Q: What is the target?

A: A YgiT-type zinc finger protein from Chloroflexota, possibly just one domain of it. The site spans strands, loops and a helical stretch. All structures and binding effects here come from prediction, not experiment.

Q: The target sequence is MSMCEYCDTNESQVLKRVTVTRQRHGQWYIFEDVPALVCPHCGHRYFDAEVLEAMESRMRDMPADARAVTAYAISLSEKTA

The starting nanobody, numbered sequentially, is QVQLAESGGGLVQPGGSLRLSCSASGGFSFVLEVGWYRQAPGKQRELVASIEMDDSGGTNYADSVKGRFTISRDNVEKRVYLEMNNLKPEDTAVYYCNARALFESYWGQGTQVTVSS

Modelled complex:
């Protein structure tokens, strides 16, 4: 049994595929279907070192099959007159 | 490095039952799928049953074992089982556990199952 570093639960972490966003040098990246162990009590996500390295490598050398996506930067700043 | 250990093989009469067990050093953390494979002398290794290690727990079986074999996992004991019922002489083979992670897979050394009159 793995103990969650954040909530100290003894509940077993659950393997899930998650979406991870990263920003490097002003560029955003979205990684889909990333395997992670997720604490069922608090939701904290743990990643294998090889997975983290693979994400870094793909940001350095973008694969040919990468799909461009559109995102909007939306401000929640309050406007005053 | 994940090290796999199989157990539960042996000699059994036709119609008998065996339960194979697979364990992994440090458990099955970051393993996506566990499968049981078998190889009879002179034949290619073939998939017998597999289980997805995520919440779905999806299973798959070779046609030749459907209804007779059941793959399952025990998260507390950190083991994957193959329950084999109604065994037949054609089930005689070395059975291997395979654990597939994202970039690599690991094999156990195998356990012999012999079904003989």
């Amino acid at each position: 049994m793995s103990m969650c570093e954040y909530c100290d639960t003894n509940e077993s972490q659950v393997l899930k595929r998650v979406t991870v966003t990263r920003q490097r040098h002003g560029q955003w990246y979205i990684f889909e279907d990333v395997p992670a162990l997720v604490c069922p009590h608090c939701g904290h996500r743990y990643f294998d070192a090889e997975v983290l390295e693979a994400m870094e490598s793909r940001m350095r050398d973008m694969p040919a099959d990468a799909r461009a996506v559109t995102a909007y930067a939306i401000s929640l700043s309050e406007k005053t007159a | 490095q994940v090290q796999l250990a199989e157990s539960g093989g042996g000699l059994v009469q036709p119609g008998g039952s065996l339960r194979l067990s697979c364990s992994a050093s440090g458990g099955f953390s970051f393993v996506l799928e566990v499968g049981w494979y078998r190889q009879a002398p002179g034949k290619q290794r073939e998939l017998v049953a597999s289980i997805e290690m995520d919440d779905s727990g999806g299973t798959n079986y070779a046609d030749s074992v459907k209804g007779r074999f059941t793959i399952s996992r025990d998260n507390v004991e950190k083991r994957v089982y193959l329950e084999m019922n109604n065994l037949k002489p054609e089930d005689t083979a070395v059975y291997y556990c395979n654990a597939r992670a994202l970039f690599e897979s690991y094999w156990g050394q195998g356990t012999q199952v012999t079904v003989s009159s």

Where do they meet?

A: In the binder's CDR1, Phe30 rests against target Ala36, Leu37, Tyr46, Phe47 and Asp48, and Leu32 against Arg17. CDR2 skims the target's Val14–Lys16 strand. In CDR3, Leu102 meets target Pro35, and Phe103 meets helical Glu50 and Ala54.

Q: What does D55Q do in CDR2?

A: It is predicted to weaken binding. Asp55 only grazes target Val14, Leu15 and Lys16, yet with glutamine there is no reliable placement. Its negative charge may matter near Lys16.

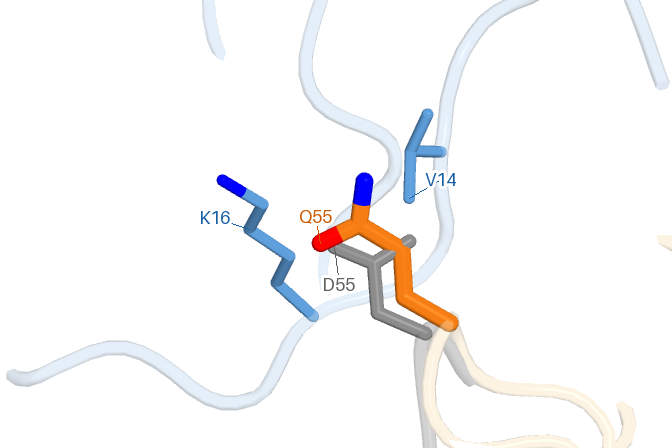
D55Q beside target Val14 and Lys16, with the old side chain gray, the new one orange and target residues blue. Dashes in these pictures mark polar contacts in a single prediction; some don't hold up in repeat predictions, and the text doesn't count them.

Q: And L32W+M53R+E104R?

A: Predicted affinity is lower. Originally Leu32 touches target Arg17, Met53 brushes Leu15, and Glu104 sits near the like-charged Glu50. The mutant finds no dependable pose, so the cause is unclear.

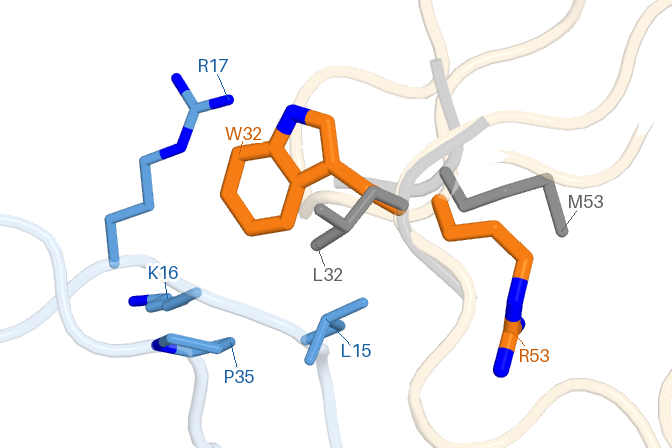
L32W and M53R near target Leu15, Lys16, Arg17 and Pro35.

Q: What about D54Y+A101K+F103L?

A: This is predicted to stabilize the complex greatly, and becomes the working design. Where Asp54 hardly reached target Leu15, Tyr54 lies along Leu15, Lys16 and Arg17. Lys101, replacing an alanine without steady contact, forms a salt bridge with target Asp48 and leans on Glu50. Leu103 gives up target Ala54 but hydrogen-bonds to Glu50 through backbone.

The pose also shifts. Binder Leu102 moves from Pro35 to Val51 and bonds to Glu50, Asp55 makes a backbone bond with Leu15, and Glu104 leaves Glu50. No substitution can be credited alone.

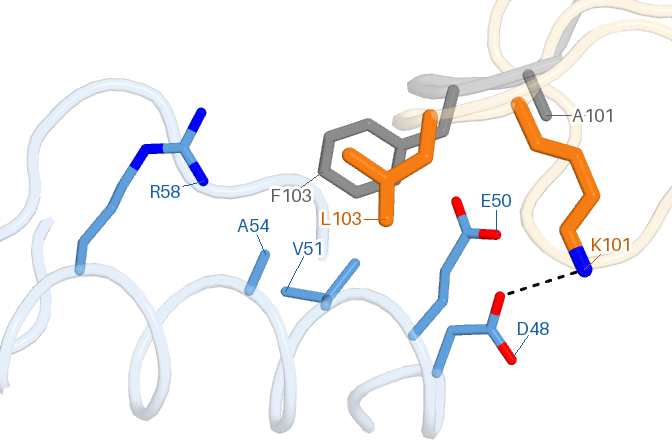
F103L and A101K with target Asp48, Glu50, Val51, Ala54 and Arg58.

Q: How does S29F+Y54R fare?

A: It is predicted to bind far worse. Ser29's faint touch on target Leu37 and Tyr54's strand packing give way to an uncertain pose. Arginine may be repelled by target Lys16 and Arg17, though Phe29 could also contribute.

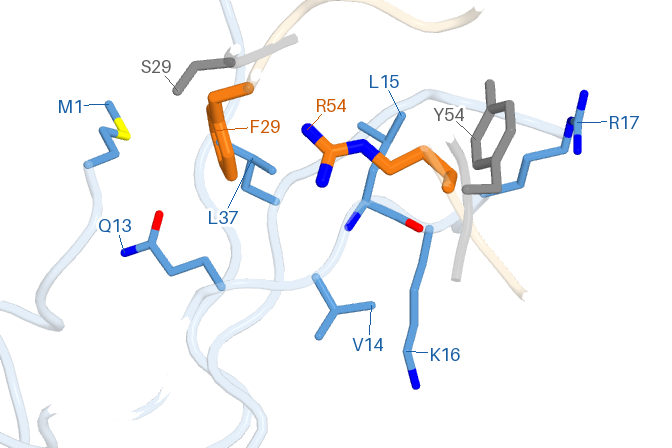
Y54R and S29F laid onto the working design's pose, near target Met1, Val14–Arg17 and Leu37.

Q: And S29L+L102I+L103Y?

A: Predicted affinity falls. Leu29 gains packing on target Met1 and Leu37, Ile102 keeps Val51, and Tyr103 reaches Ala54. However, both CDR3 positions lose their backbone hydrogen bonds to target Glu50, and binder Glu104 nears that acid again, which may outweigh the added packing.

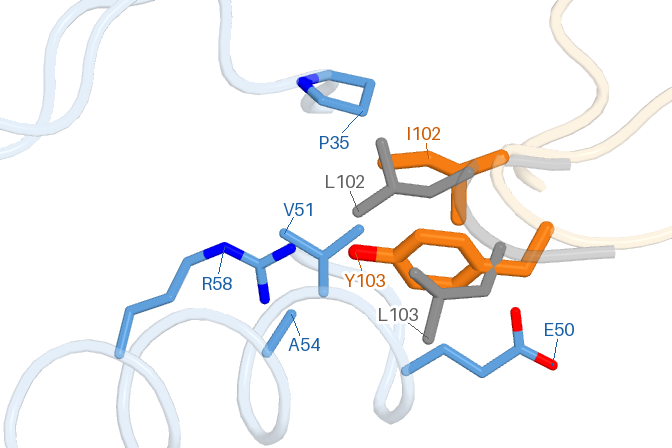
L102I and L103Y near target Pro35, Glu50, Val51 and Ala54.

Q: What does E104S do?

A: It is predicted to strengthen binding and joins the working design. Glu104 had no steady contact, whereas Ser104 hydrogen-bonds to target Glu50. A small, neutral hydroxyl plausibly suits this acidic neighbor better than another carboxylate.

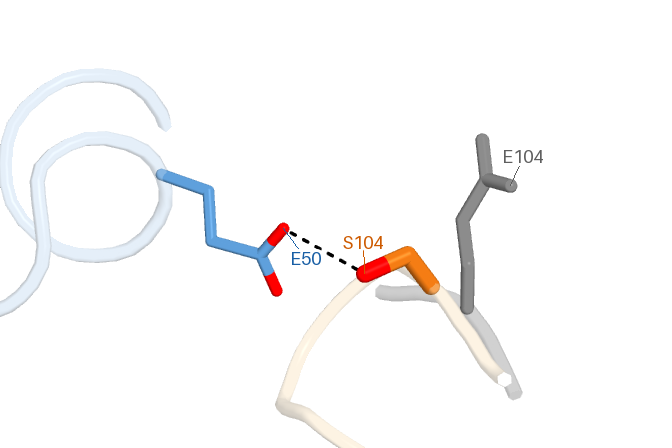
E104S beside target Glu50.

Q: What about M53L in CDR2?

A: It is predicted to destabilize the complex. Either side chain just skims target Leu15, but binder Leu32 loses its packing on Leu15, and Asp55 loses Val14. Methionine may help position its neighbors.

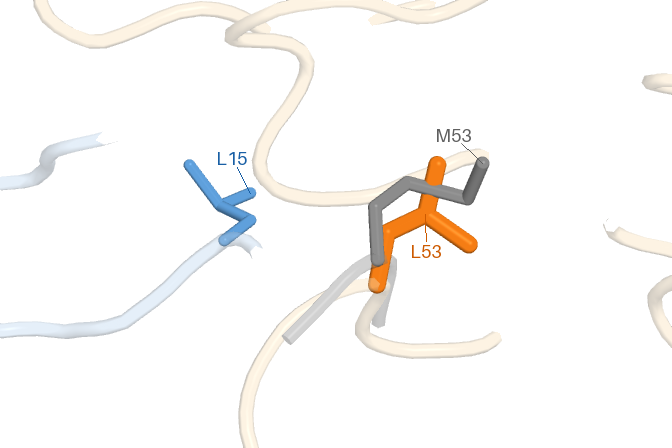
M53L beside target Leu15.

Q: And L32M+D55E+L103D?

A: The mutant is predicted to bind worse. Glu55 keeps target Val14 and adds a salt bridge with Lys16 and a backbone bond with Leu15. But Met32 holds only Pro35, losing Leu15, and Asp103, though retaining leucine's contacts, puts negative charge beside target Glu50. Either could offset the gains.

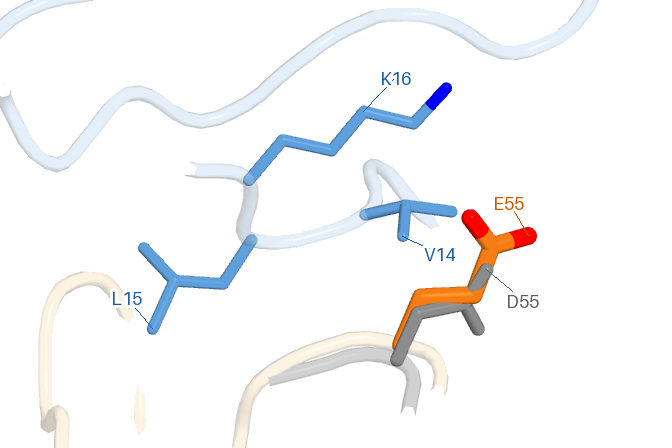
D55E with target Val14, Leu15 and Lys16.

Q: How does L32F+Y54S turn out?

A: Predicted affinity is much lower. Leu32 had covered target Leu15 and Pro35, and Tyr54 the adjoining strand; now no convincing pose emerges. Serine may be too small, phenylalanine too bulky, or both.

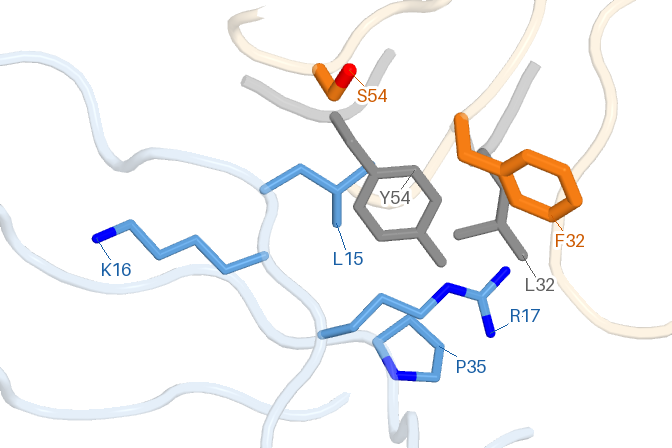
Y54S and L32F near target Leu15, Lys16, Arg17 and Pro35.

Q: And S29G+L32V?

A: Predicted binding is about unchanged, so the working design stays. Gly29, like serine, makes only glancing contact, and Val32 preserves leucine's packing on target Leu15 and Pro35. A salt bridge appears between binder Glu52 and target Arg17, without evident net benefit.

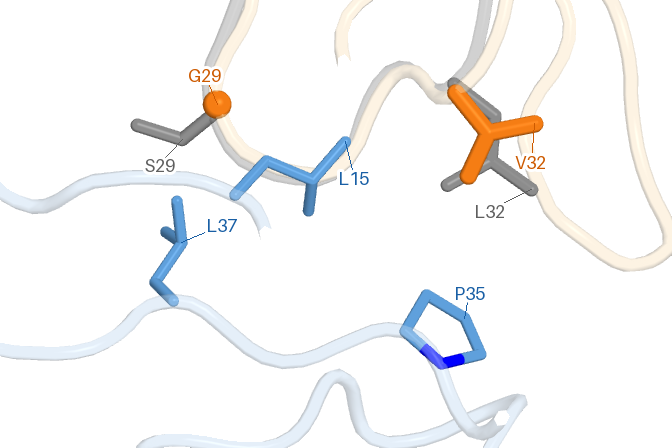
L32V and S29G with target Leu15, Pro35 and Leu37.

Q: What about Y54V+D55G+L102V?

A: It is predicted to weaken binding sharply. Val54 touches the same residues as tyrosine, presumably over less surface. Gly55 loses target Val14, Val102 keeps Val51 but lacks the backbone bond to Glu50, and binder Leu32 slips off Leu15. These losses cannot be weighed separately.

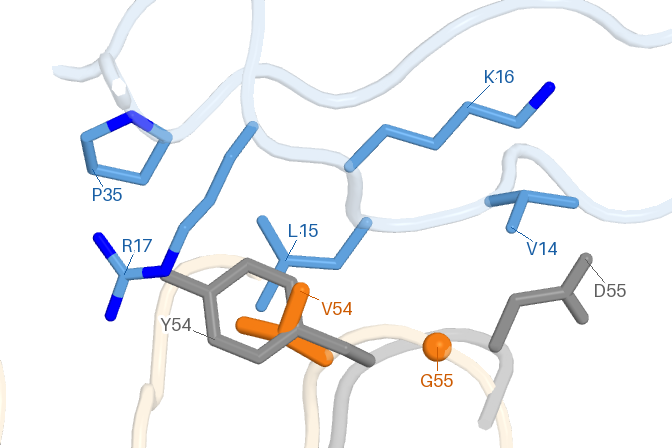
Y54V and D55G near target Val14–Arg17 and Pro35.

Q: And F30Y+L32F+L103F?

A: These are predicted to destabilize the complex severely. Tyr30 keeps phenylalanine's partners, but Phe32 loses target Pro35 and scarcely meets Leu15. Phe103 reaches Ala54, while both it and Leu102 lose their backbone bonds to target Glu50, and Leu102 trades Val51 for Pro35. The larger side chains may unseat the loops.

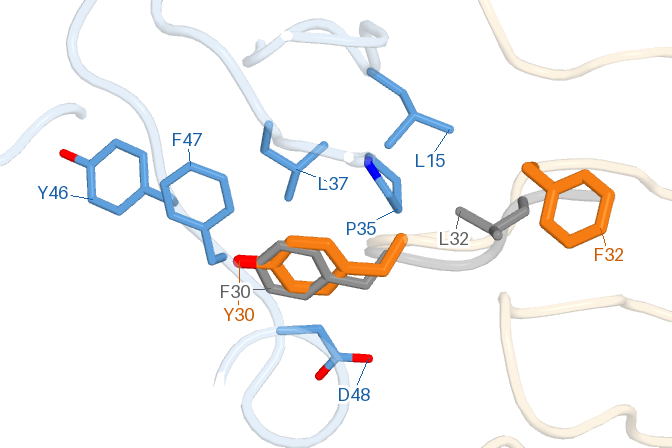
F30Y and L32F near target Leu15, Pro35, Leu37, Tyr46, Phe47 and Asp48.

Q: What does G58I+L102F do?

A: Predicted affinity is higher, and both substitutions enter the working design. Phe102 keeps leucine's hold on target Val51 and the backbone bond to Glu50, while extending to Pro35 and Ala54. Covering this nonpolar patch is the likelier explanation, since binder position 58 has no steady contact before or after, but neither substitution is seen alone.

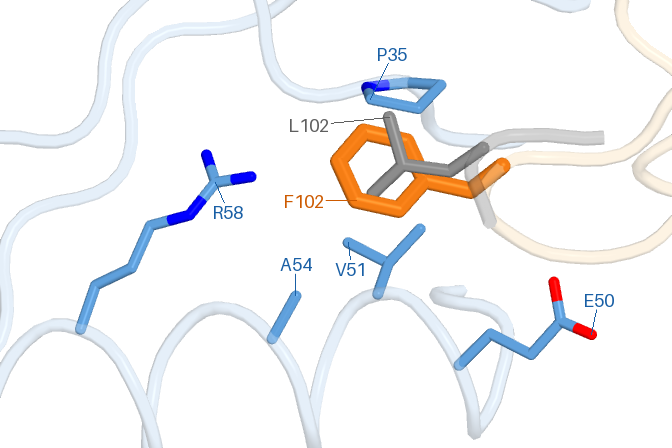
L102F among target Pro35, Glu50, Val51, Ala54 and Arg58.

Q: And Y54F?

A: Predicted affinity holds level, and tyrosine stays. Phe54 still covers target Leu15, Lys16 and Arg17 and adds Pro35, while binder Asp55 loses Val14. The hydroxyl appears dispensable.

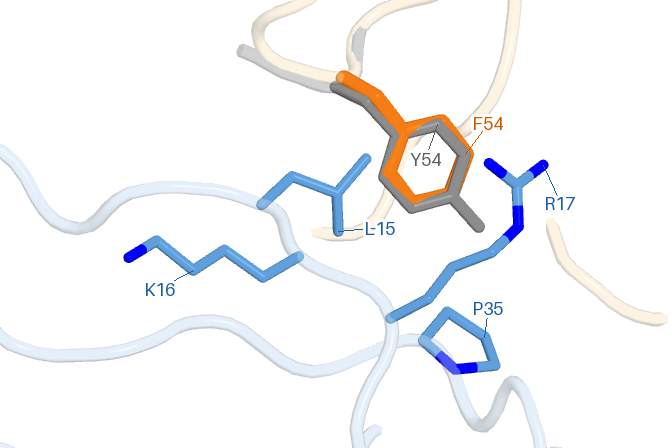
Y54F against target Leu15, Lys16, Arg17 and Pro35.

Q: What about Y54H+L103A?

A: The pair is predicted to bind much worse. His54 retains only target Leu15, and binder Asp55 loses Val14, whereas Ala103 keeps leucine's contacts with Glu50. That points to the smaller, more polar ring, though alanine may contribute.

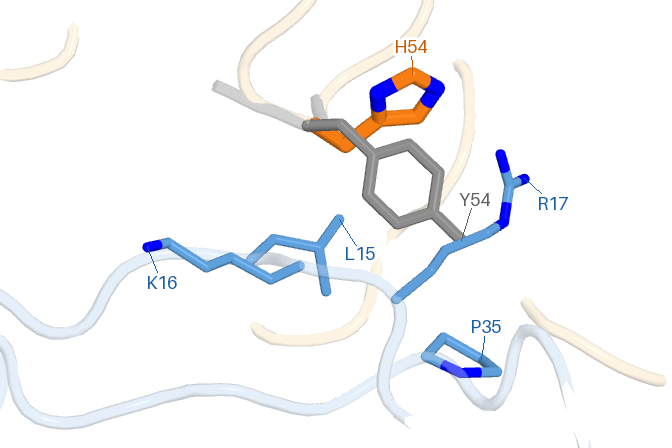
Y54H near target Leu15, Lys16, Arg17 and Pro35.

Q: And L103N?

A: Predicted binding is essentially the same, and leucine is retained. Asn103 preserves both the packing and the backbone hydrogen bond with target Glu50, suggesting that this position need not be hydrophobic.

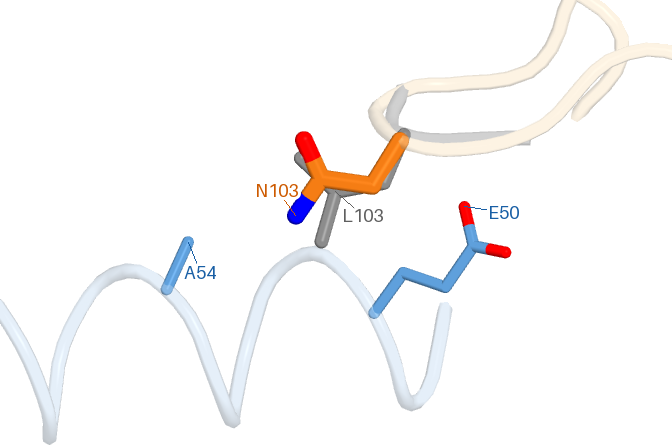
L103N beside target Glu50 and Ala54.

Q: What does F30I do?

A: It is predicted to weaken binding drastically. Ile30 still touches target Leu37 and Asp48 but loses Tyr46 and Phe47. A branched aliphatic side chain apparently cannot replace the ring's reach and flat surface.

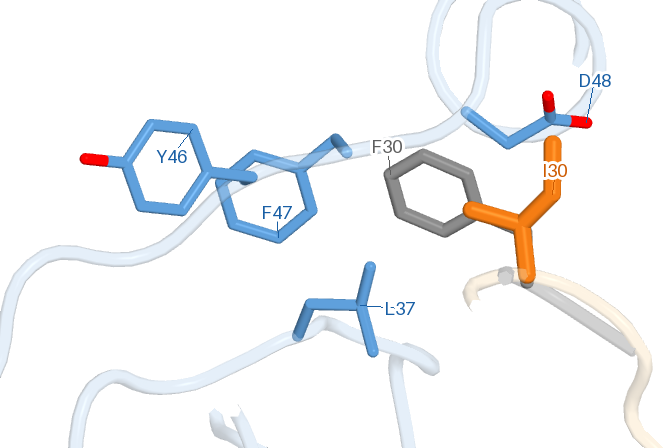
F30I with target Leu37, Tyr46, Phe47 and Asp48.

Q: Which design is best overall?

A: The one carrying D54Y+G58I+A101K+L102F+F103L+E104S. It is predicted to bind far better than the start, with moderate confidence in the interface.

Its sequence is QVQLAESGGGLVQPGGSLRLSCSASGGFSFVLEVGWYRQAPGKQRELVASIEMYDSGITNYADSVKGRFTISRDNVEKRVYLEMNNLKPEDTAVYYCNARKFLSSYWGQGTQVTVSS

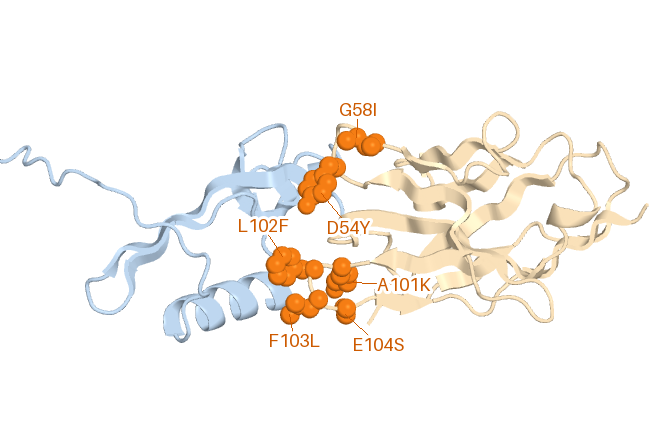
The final complex, target pale blue and binder pale orange, with side chains changed from the start as orange spheres.

Q: So what does this target want from a binder?

A: The predictions favor aromatic rings at three binder positions: Phe30 against target Leu37, Tyr46 and Phe47; tyrosine or phenylalanine at 54 along Leu15–Arg17; and probably Phe102 across Pro35, Val51 and Ala54. Near the target's acidic Asp48 and Glu50, they favor Lys101, Ser104, and leucine or asparagine at 103, with the backbone bonds from 102 and 103 intact. A modest aliphatic residue suits binder position 32, and Met53 and Asp55 are worth keeping.

They argue against isoleucine at 30 and an acid at 104. Less certainly, because these changes come in combinations, they disfavor rings at 32 or 103 and small, polar or positive side chains at 54.